Recognition of an acidic helical surface on PqqD

A surface that mixes carboxylates with nonpolar side chains poses a chemical problem: a partner must cover the hydrocarbon without stripping water from charges it cannot compensate. Such a site occurs on PqqD from Alphaproteobacteria, the peptide chaperone of pyrroloquinoline quinone biosynthesis, which was the target for a 92-residue minibinder. All structures here were predicted, and every verdict on binding came from scoring those modelled interfaces rather than from measurement.

Target sequence: MTDSAVPRFATGMKFRFDTVRERWVVLGPERLFLPDETAVEVLKLVDGQRSLDDIADALAARFDAPRETIAVDVAAMLRDLAEKGAIRL

Starting binder: SYNDKEVKEFAKQDPELVKIYEKIVETGDEELKKERKKVTNVSSLIYLIVKLIKKKGKEFAEELLELIEKNVKQGLIVYIVKNKLKEILKNQ

Computed backbone of the complex, before any changes:
């Protein structure tokens, strides 16, 4: 199944490594998201240019995993993050 | 004590991570029982696995990979765990 949606960080949100916390964060003007390790791997590929399909392809290759399985999980995760206001789809 | 609340919190992240954790606990190691409260995500699970490999040797990691393949639904989080295990084995 292909998905051509192109995720991006919501306005004012920045994905960065926080050296004090020693972890990746999604930092906004009024809130902070602390993504888990799985979410971090997905968010590293969110650049406003890669589609969900592109992200799934990259993760499937990196983790030697079936593309369709990864695509389902990526879509579910990004939908959840969009619902929380970190991502726009 | 490790209780139902802590198990439910761990299970919210991914029921397949709980299955991996439960297979590790079945080793019966007393140090593992003290660490179980700290396993709440992929990073803490990997930390526990690394400690066990240092204690039990690489055969433990090979056995765990086989158990994961046979008993755990293979989603993104599980593939991440397996990849980290394979990297550890390559560096042994």
């Amino acid at each position: 199944m292909t998905d051509s949606a192109v995720p991006r960080f919501a306005t004012g949100m920045k994905f960065r490594f926080d050296t004090v916390r020693e972890r990746w964060v999604v930092l906004g003007p009024e809130r902070l998201f602390l993504p888990d390790e799985t979410a971090v791997e997905v968010l590293k590929l969110v650049d406003g240019q890669r589609s969900l399909d592109d992200i799934a392809d990259a993760l499937a290759a990196r983790f030697d995993a079936p593309r369709e399985t990864i695509a389902v999980d990526v879509a579910a995760m990004l939908r959840d993050l969009a619902e929380k206001g970190a991502i726009r789809l | 004590s490790y209780n139902d609340k802590e198990v439910k919190e761990f299970a919210k992240q991914d029921p397949e991570l709980v299955k991996i954790y439960e297979k590790i606990v079945e080793t019966g190691d007393e140090e593992l029982k003290k660490e179980r409260k700290k396993v709440t995500n992929v990073s803490s699970l990997i930390y526990l696995i690394v400690k066990l490999i240092k204690k039990k040797g690489k055969e433990f990691a090979e056995e765990l990979l086989e158990l994961i393949e046979k008993n755990v639904k293979q989603g993104l989080i599980v593939y991440i765990v397996k990849n980290k295990l394979k990297e550890i084995l390559k560096n042994q």

Initially, binder helix 6 laid Leu76 against target Thr38, Ile70 and Asp73, Tyr79 against target Ala65 and Pro66, Ile80 against target Thr38, Glu41 and Phe63, and Asn83 against that same phenylalanine. Target Glu37 met binder Val42 and Ser43 of helix 4 and formed a salt bridge with binder Lys84. All replacements were in the binder, and each mutant was built on and compared with the best design so far, the incumbent.

The first mutant, p.Leu76Ile/p.Tyr79Leu, gave a large predicted loss. No reliable complex was modelled. Isoleucine branches closer to the backbone than leucine, and leucine lacks the flat ring that tyrosine had set against target Pro66, so either change could have spoiled the fit.

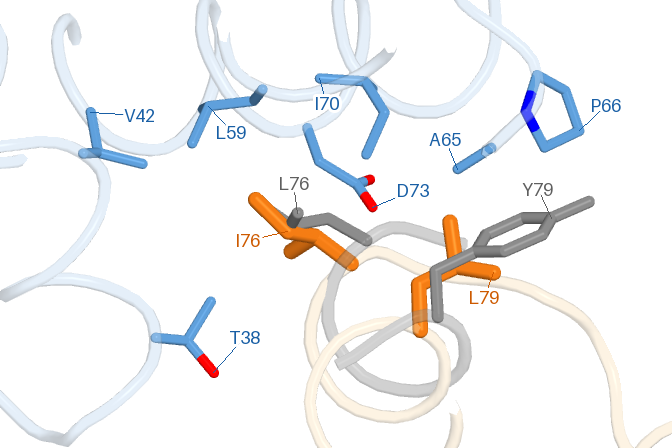
Replacements p.Leu76Ile/p.Tyr79Leu near target Thr38, Ala65, Pro66, Ile70 and Asp73, with old side chains gray, new ones orange and target residues blue. Each close-up shows one of several predicted models, with close polar atoms joined by dashes; some don't hold up in repeat predictions, and the text doesn't count them.

For p.Asn41Asp/p.Ile77Ala the predicted effect was positive, and this mutant became the incumbent. The binder shifted, and its Ala77 in helix 6 packed against target Thr38, which the isoleucine had only grazed. Binder Ser43 traded a hydrogen bond to target Glu37 for one to Thr38, while binder Val42 left Glu37. The smaller side chain may have allowed a closer approach, offsetting the placement of binder loop residue Asp41 near the like charge of target Asp36.

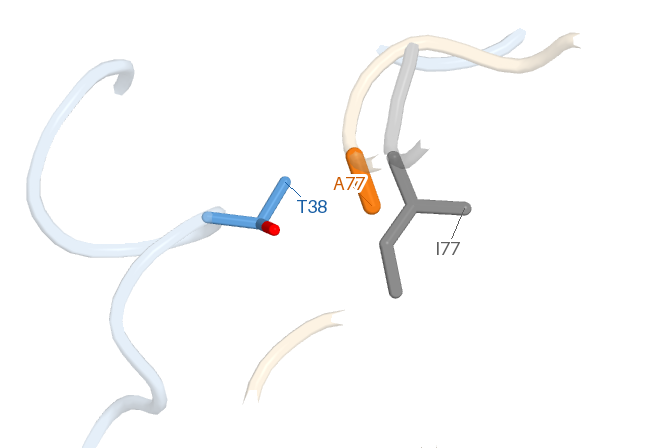
Replacement p.Ile77Ala beside target Thr38.

A predicted loss followed p.Tyr47Met/p.Asn83Glu. Binder position 47, in helix 4, made no lasting contact with either side chain, and Glu83 still lay on target Phe63. The pose moved, restoring the contact of binder Val42 with target Glu37 but breaking the bond from binder Ser43 to target Thr38. A carboxylate was plausibly a poor neighbor for the aromatic ring.

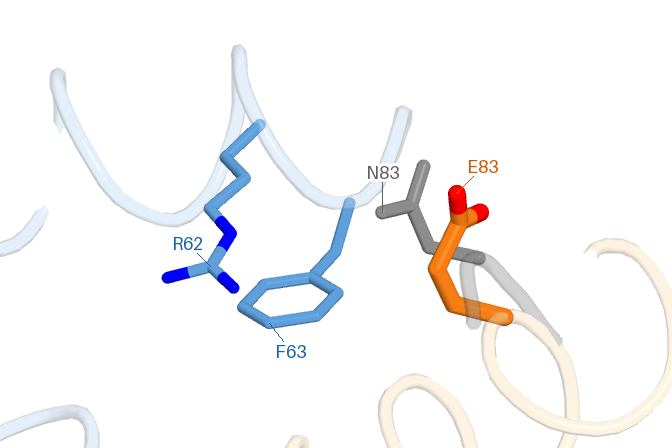
Replacement p.Asn83Glu with target Arg62 and Phe63.

With p.Leu76Ile/p.Ile80Tyr, the predicted effect was negative. Binder Ile76 kept the leucine's contacts and added target Phe63, while binder Tyr80 hydrogen-bonded to target Glu37. However, binder positions 77 and 80 no longer packed on target Thr38, and binder Ser43 switched from it to Glu37. The new contacts apparently did not repay the loosening around the threonine.

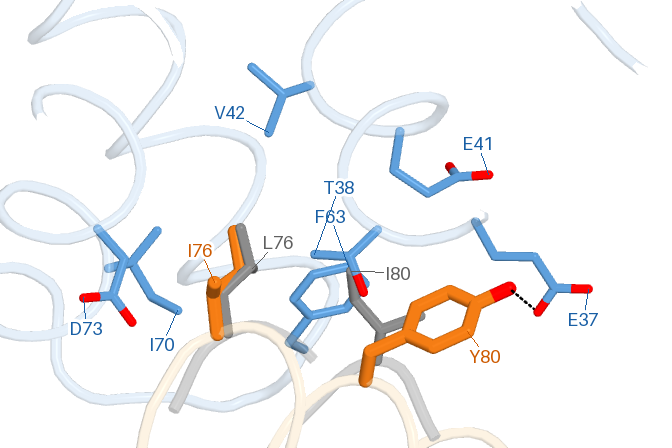
Replacements p.Leu76Ile/p.Ile80Tyr among target Glu37, Thr38, Glu41, Phe63, Ile70 and Asp73.

The mutant p.Ser43Leu/p.Ala77Ile/p.Tyr79Glu/p.Asn83Glu incurred a large predicted loss. Its placement on the target was uncertain. Leucine could not reproduce the serine's side-chain hydrogen bonding near target Asp36 and Thr38, bulk returned to binder position 77, and carboxylates replaced side chains that had covered target Ala65, Pro66 and Phe63. Any of these might have contributed.

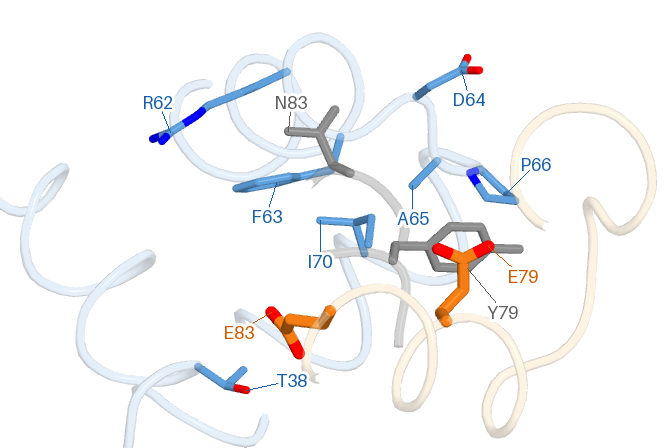
Replacements p.Tyr79Glu and p.Asn83Glu, overlaid on the earlier pose, near target Arg62, Phe63, Asp64, Ala65 and Pro66.

Next came p.Ser43Glu/p.Tyr47Met/p.Leu76Glu/p.Ile80Tyr, with a strongly negative predicted effect. The model found no dependable docking arrangement. In the incumbent, binder Ser43 had bonded to target Asp36, and binder Leu76 had touched target Ile70 and Asp73. Glutamates there would be expected to face like charges, and the latter would also sacrifice nonpolar packing.

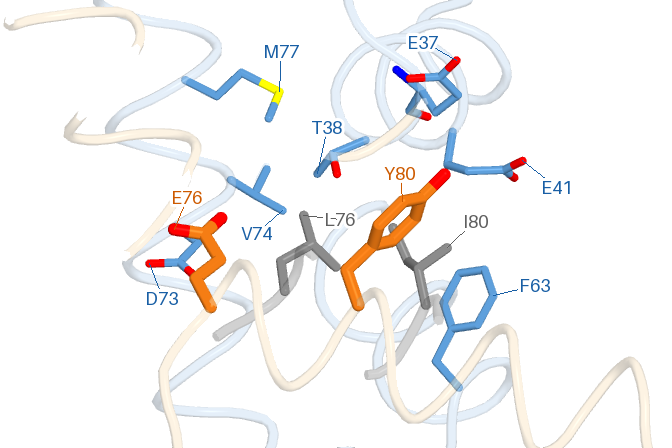
Replacements p.Leu76Glu and p.Ile80Tyr, superposed on the earlier pose, with target Glu37, Thr38, Glu41, Phe63 and Asp73.

The combination p.Asp41Glu/p.Ile46Leu/p.Ala77Val/p.Lys84Arg produced a predicted loss. Binder Glu41 rested against the like-charged target Glu37, and neither Leu46 nor Arg84 of the binder held a contact. Binder Val77 only brushed target Thr38, where alanine had packed, and binder Ser43 exchanged its bond to Thr38 for a backbone bond to Glu37. Repulsion and added bulk were both possible causes.

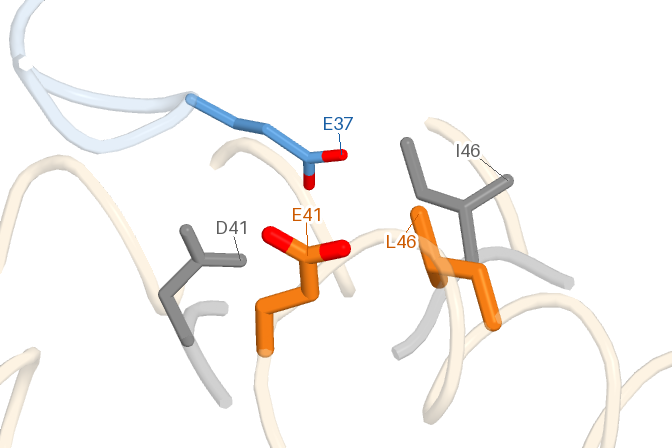
Replacements p.Asp41Glu and p.Ile46Leu near target Glu37, with the old binder laid onto the new pose.

For p.Ala77Leu/p.Tyr79Met, the predicted loss was large. No trustworthy pose emerged. Although both new side chains were hydrophobic, leucine may have crowded target Thr38, and flexible methionine may have been a poor substitute for a rigid ring over target Ala65 and Pro66.

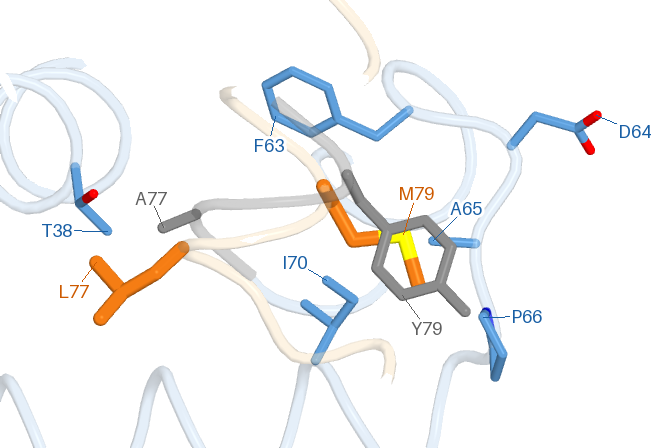
Replacements p.Ala77Leu/p.Tyr79Met near target Thr38, Phe63, Ala65 and Pro66.

The predicted effect of p.Gln74Tyr/p.Leu76Tyr/p.Ala77His/p.Tyr79Phe was strongly negative. The complex could not be modelled with confidence. Binder loop residue Gln74 had merely skimmed target Thr69, but the new rings at binder positions 76 and 77 had to fit where smaller groups had met target Thr38. Amid such possible crowding, the cost of removing the hydroxyl of binder Tyr79 could not be judged.

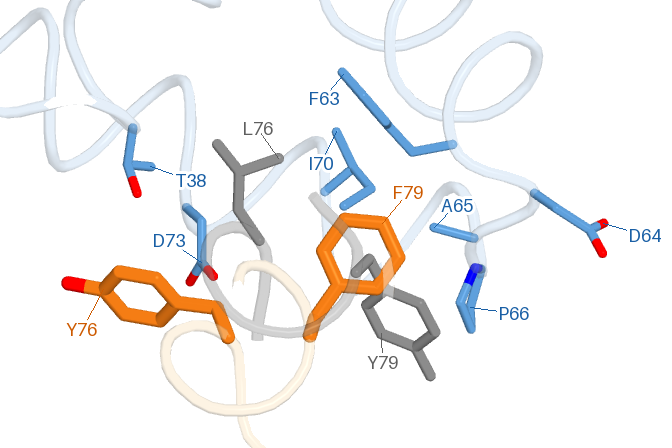
Replacements p.Leu76Tyr and p.Tyr79Phe, laid onto the earlier pose, with target Thr38, Ala65, Pro66, Ile70 and Asp73.

The mutant p.Ile46Leu/p.Leu76Tyr registered a large predicted loss. It too lacked a credible pose. Binder Ile46 had hardly reached target Glu37, and leucine there had been compatible with docking in an earlier mutant. Suspicion therefore fell mainly on binder Tyr76, whose phenol probably fitted badly among target Thr38, Ile70 and Asp73.

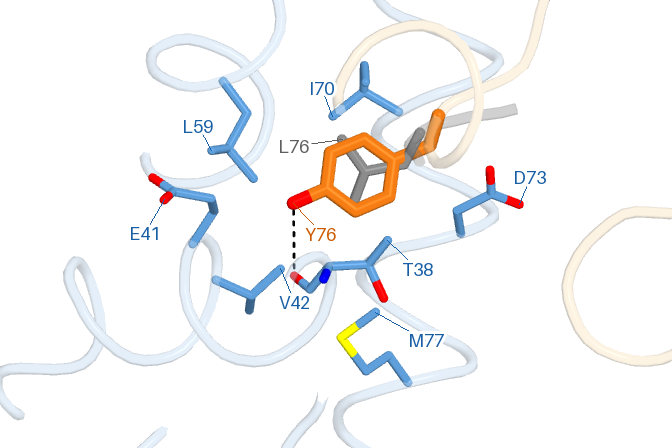
Replacement p.Leu76Tyr among target Thr38, Val42, Leu59, Ile70 and Asp73.

In helix 4, p.Ser43Asp/p.Tyr47Gly had a negative predicted effect. The binder moved, and the serine's hydrogen bonds to target Asp36 and Thr38 gave way to an aspartate near the like charge of target Glu37. Binder Gly47, like the tyrosine, stayed clear of the target, though glycine could have weakened the helix.

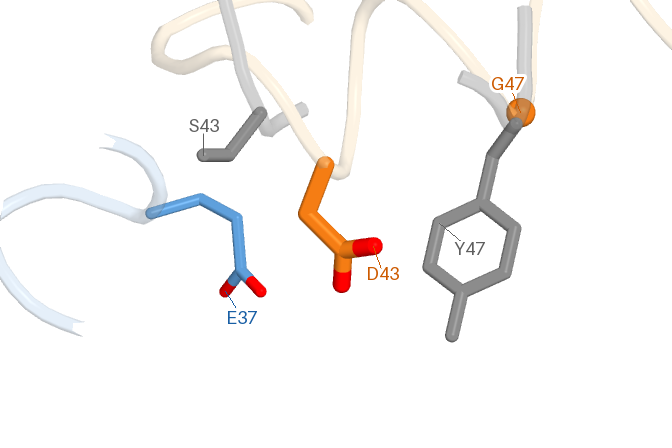
Replacements p.Ser43Asp/p.Tyr47Gly near target Glu37, with the old binder superposed on the new pose.

The mutant p.Gln13Arg/p.Gly75Ser/p.Ile80Met/p.Asn83Ser yielded a predicted gain and took over as incumbent. In helix 1, binder Arg13 formed a salt bridge with target Asp36, where glutamine had made no stable contact. Binder Met80 and Ser83 kept their predecessors' partners, including target Phe63, and loop residue Ser75 remained marginal. Binder Ala77 and Ser43 released target Thr38, and binder Asp14 and Asp41 lay near target Asp36 and Glu37, respectively. The salt bridge or methionine's adaptable packing may have outweighed these costs, but neither was tested alone.

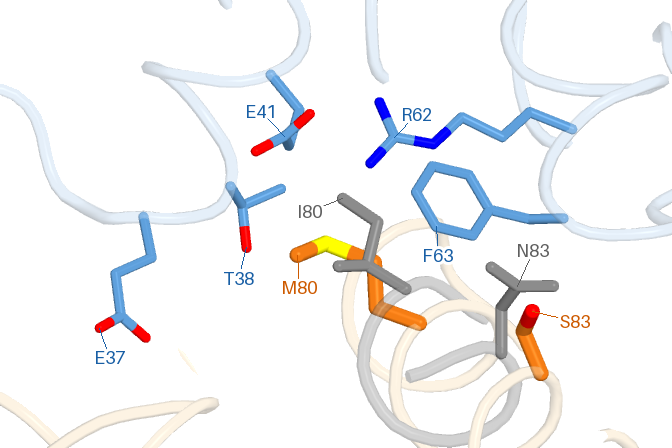
Replacements p.Ile80Met and p.Asn83Ser with target Glu37, Thr38, Glu41, Arg62 and Phe63.

A large predicted loss accompanied p.Gln74Ala/p.Lys86Pro. Binder Ala74 grazed target Thr69 much as glutamine had, but proline removed the salt bridge between binder Lys86 and target Asp64. Binder Arg13 also stopped packing on target Asp36, while binder Met80 reached target Glu37. Lacking a backbone amide hydrogen, proline may additionally have distorted helix 6, which carried most of the interface.

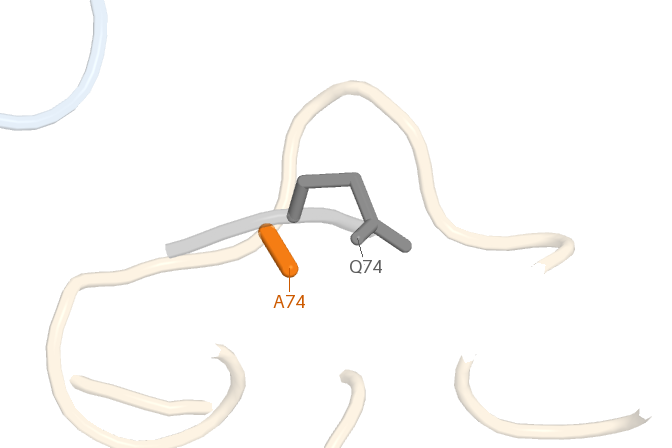
Replacement p.Gln74Ala, with no target residue close enough to be drawn.

With p.Asp14Asn/p.Ser43Lys the predicted effect was positive, making this mutant the incumbent. Neutralizing binder loop residue 14 removed a like charge from beside target Asp36. Binder Lys43 packed on target Glu37 in place of the serine's hydrogen bonds, with no salt bridge modelled, and binder Arg13 lost its pairing with Asp36. Better overall charge balance against this acidic edge was a reasonable explanation, although the two replacements could not be separated.

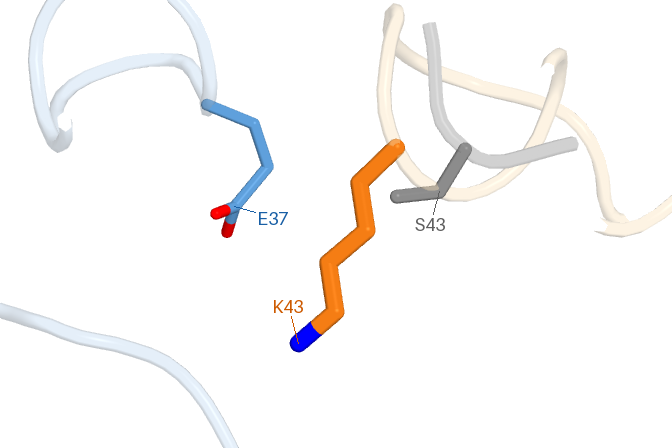
Replacement p.Ser43Lys beside target Glu37.

The predicted effect of p.Ser75Glu/p.Leu76Glu/p.Met80Phe/p.Ser83Glu was strongly negative. No convincing binding mode remained. The glutamates occupied positions that had faced target Asp73, Ile70 and Phe63, probably combining repulsion with the cost of burying charge. Phenylalanine also put a rigid ring where methionine had lain against target Thr38, Glu41 and Phe63.

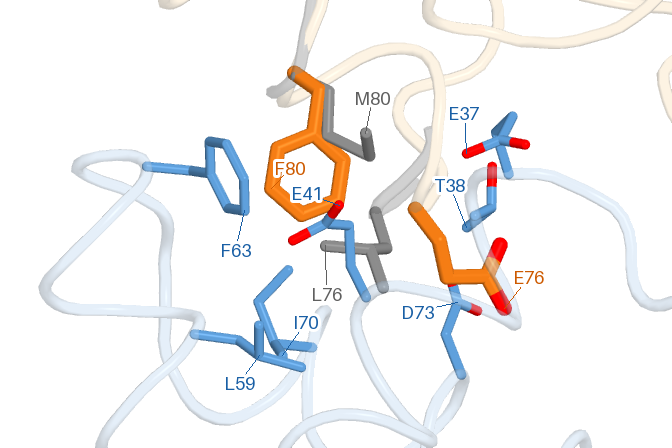
Replacements p.Leu76Glu and p.Met80Phe, overlaid on the earlier pose, with target Thr38, Glu41, Phe63, Ile70 and Asp73.

For p.Ser75Asn/p.Leu76Ile there was a large predicted loss. Binder Asn75 stayed as peripheral as the serine. Binder Ile76 kept the backbone hydrogen bond to target Asp73 but touched target Met77 instead of Phe63, while binder Met80 left target Thr38 and binder Val42 left target Glu37. Altered branching at position 76 may thus have unsettled the neighboring packing.

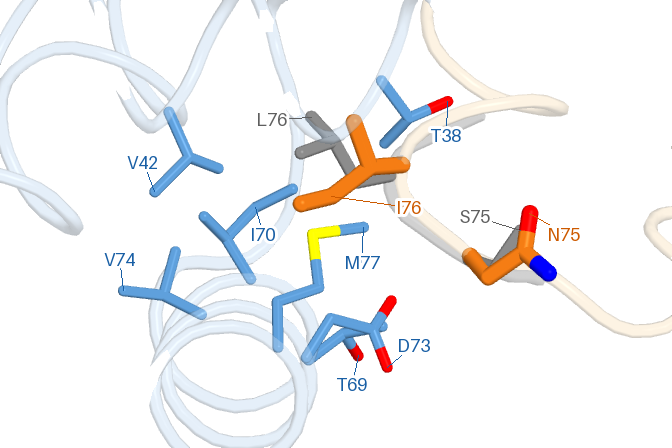
Replacements p.Ser75Asn/p.Leu76Ile near target Thr38, Thr69, Ile70, Asp73 and Met77.

The mutant p.Lys43Met/p.Leu76Phe showed a large predicted loss. Binder Phe76 retained the leucine's contacts and reached target Leu59, and binder Tyr79 added target Thr69. Yet binder Asp41 and Val42 ceased packing on target Glu37, and binder Met80 left target Glu41. Binder Met43 still touched Glu37 but offered no positive charge. The ring may have wedged the surfaces apart, or the missing charge may have mattered more.

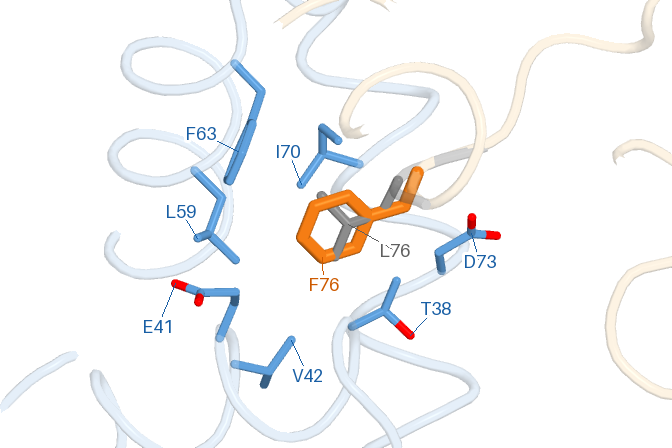
Replacement p.Leu76Phe among target Thr38, Leu59, Phe63, Ile70 and Asp73.

The best design overall was therefore the incumbent reached with p.Asp14Asn/p.Ser43Lys, which also carried p.Asn41Asp/p.Ile77Ala and p.Gln13Arg/p.Gly75Ser/p.Ile80Met/p.Asn83Ser. It represented a large predicted gain over the start and had a confidently modelled interface.

Final binder: SYNDKEVKEFAKRNPELVKIYEKIVETGDEELKKERKKVTDVKSLIYLIVKLIKKKGKEFAEELLELIEKNVKQSLAVYMVKSKLKEILKNQ

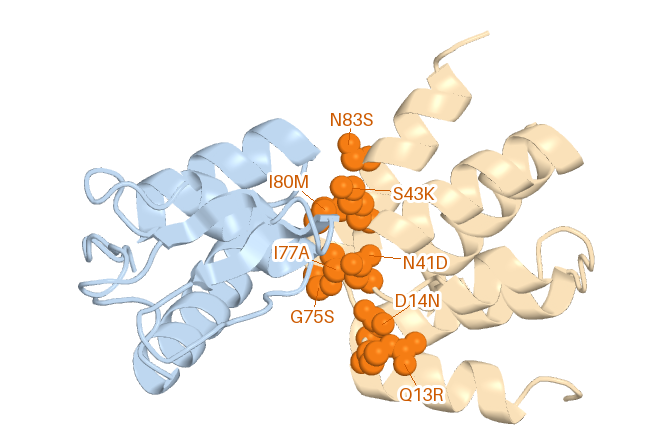
The final complex, with the target pale blue, the binder pale orange and side chains differing from the start shown as orange spheres.

The predictions favored a closely fitted nonpolar face on binder helix 6. Leu76 lay against target Thr38, Phe63, Ile70 and Asp73, with a backbone hydrogen bond to the last, and Tyr79 covered target Ala65 and Pro66. Every mutant that altered either gave a predicted loss, though always in company with other replacements. Beside them, the favored binder residues were small alanine at 77, flexible methionine at 80 against target Thr38, Glu41 and Phe63, and small, neutral serine at 83 on Phe63.

At the acidic edge formed by target Asp36 and Glu37, the predictions favored binder Val42 for packing, lysine at 43 and a neutral residue at 14. Some like-charge proximity was tolerated, since binder Asp41 and Glu16 remained near target Glu37 and Asp73, respectively. The features to avoid, by these predictions, were carboxylates at binder positions 43, 76, 79 and 83, rings at 76 or 80, isoleucine at 76, bulk at 77 and proline within helix 6.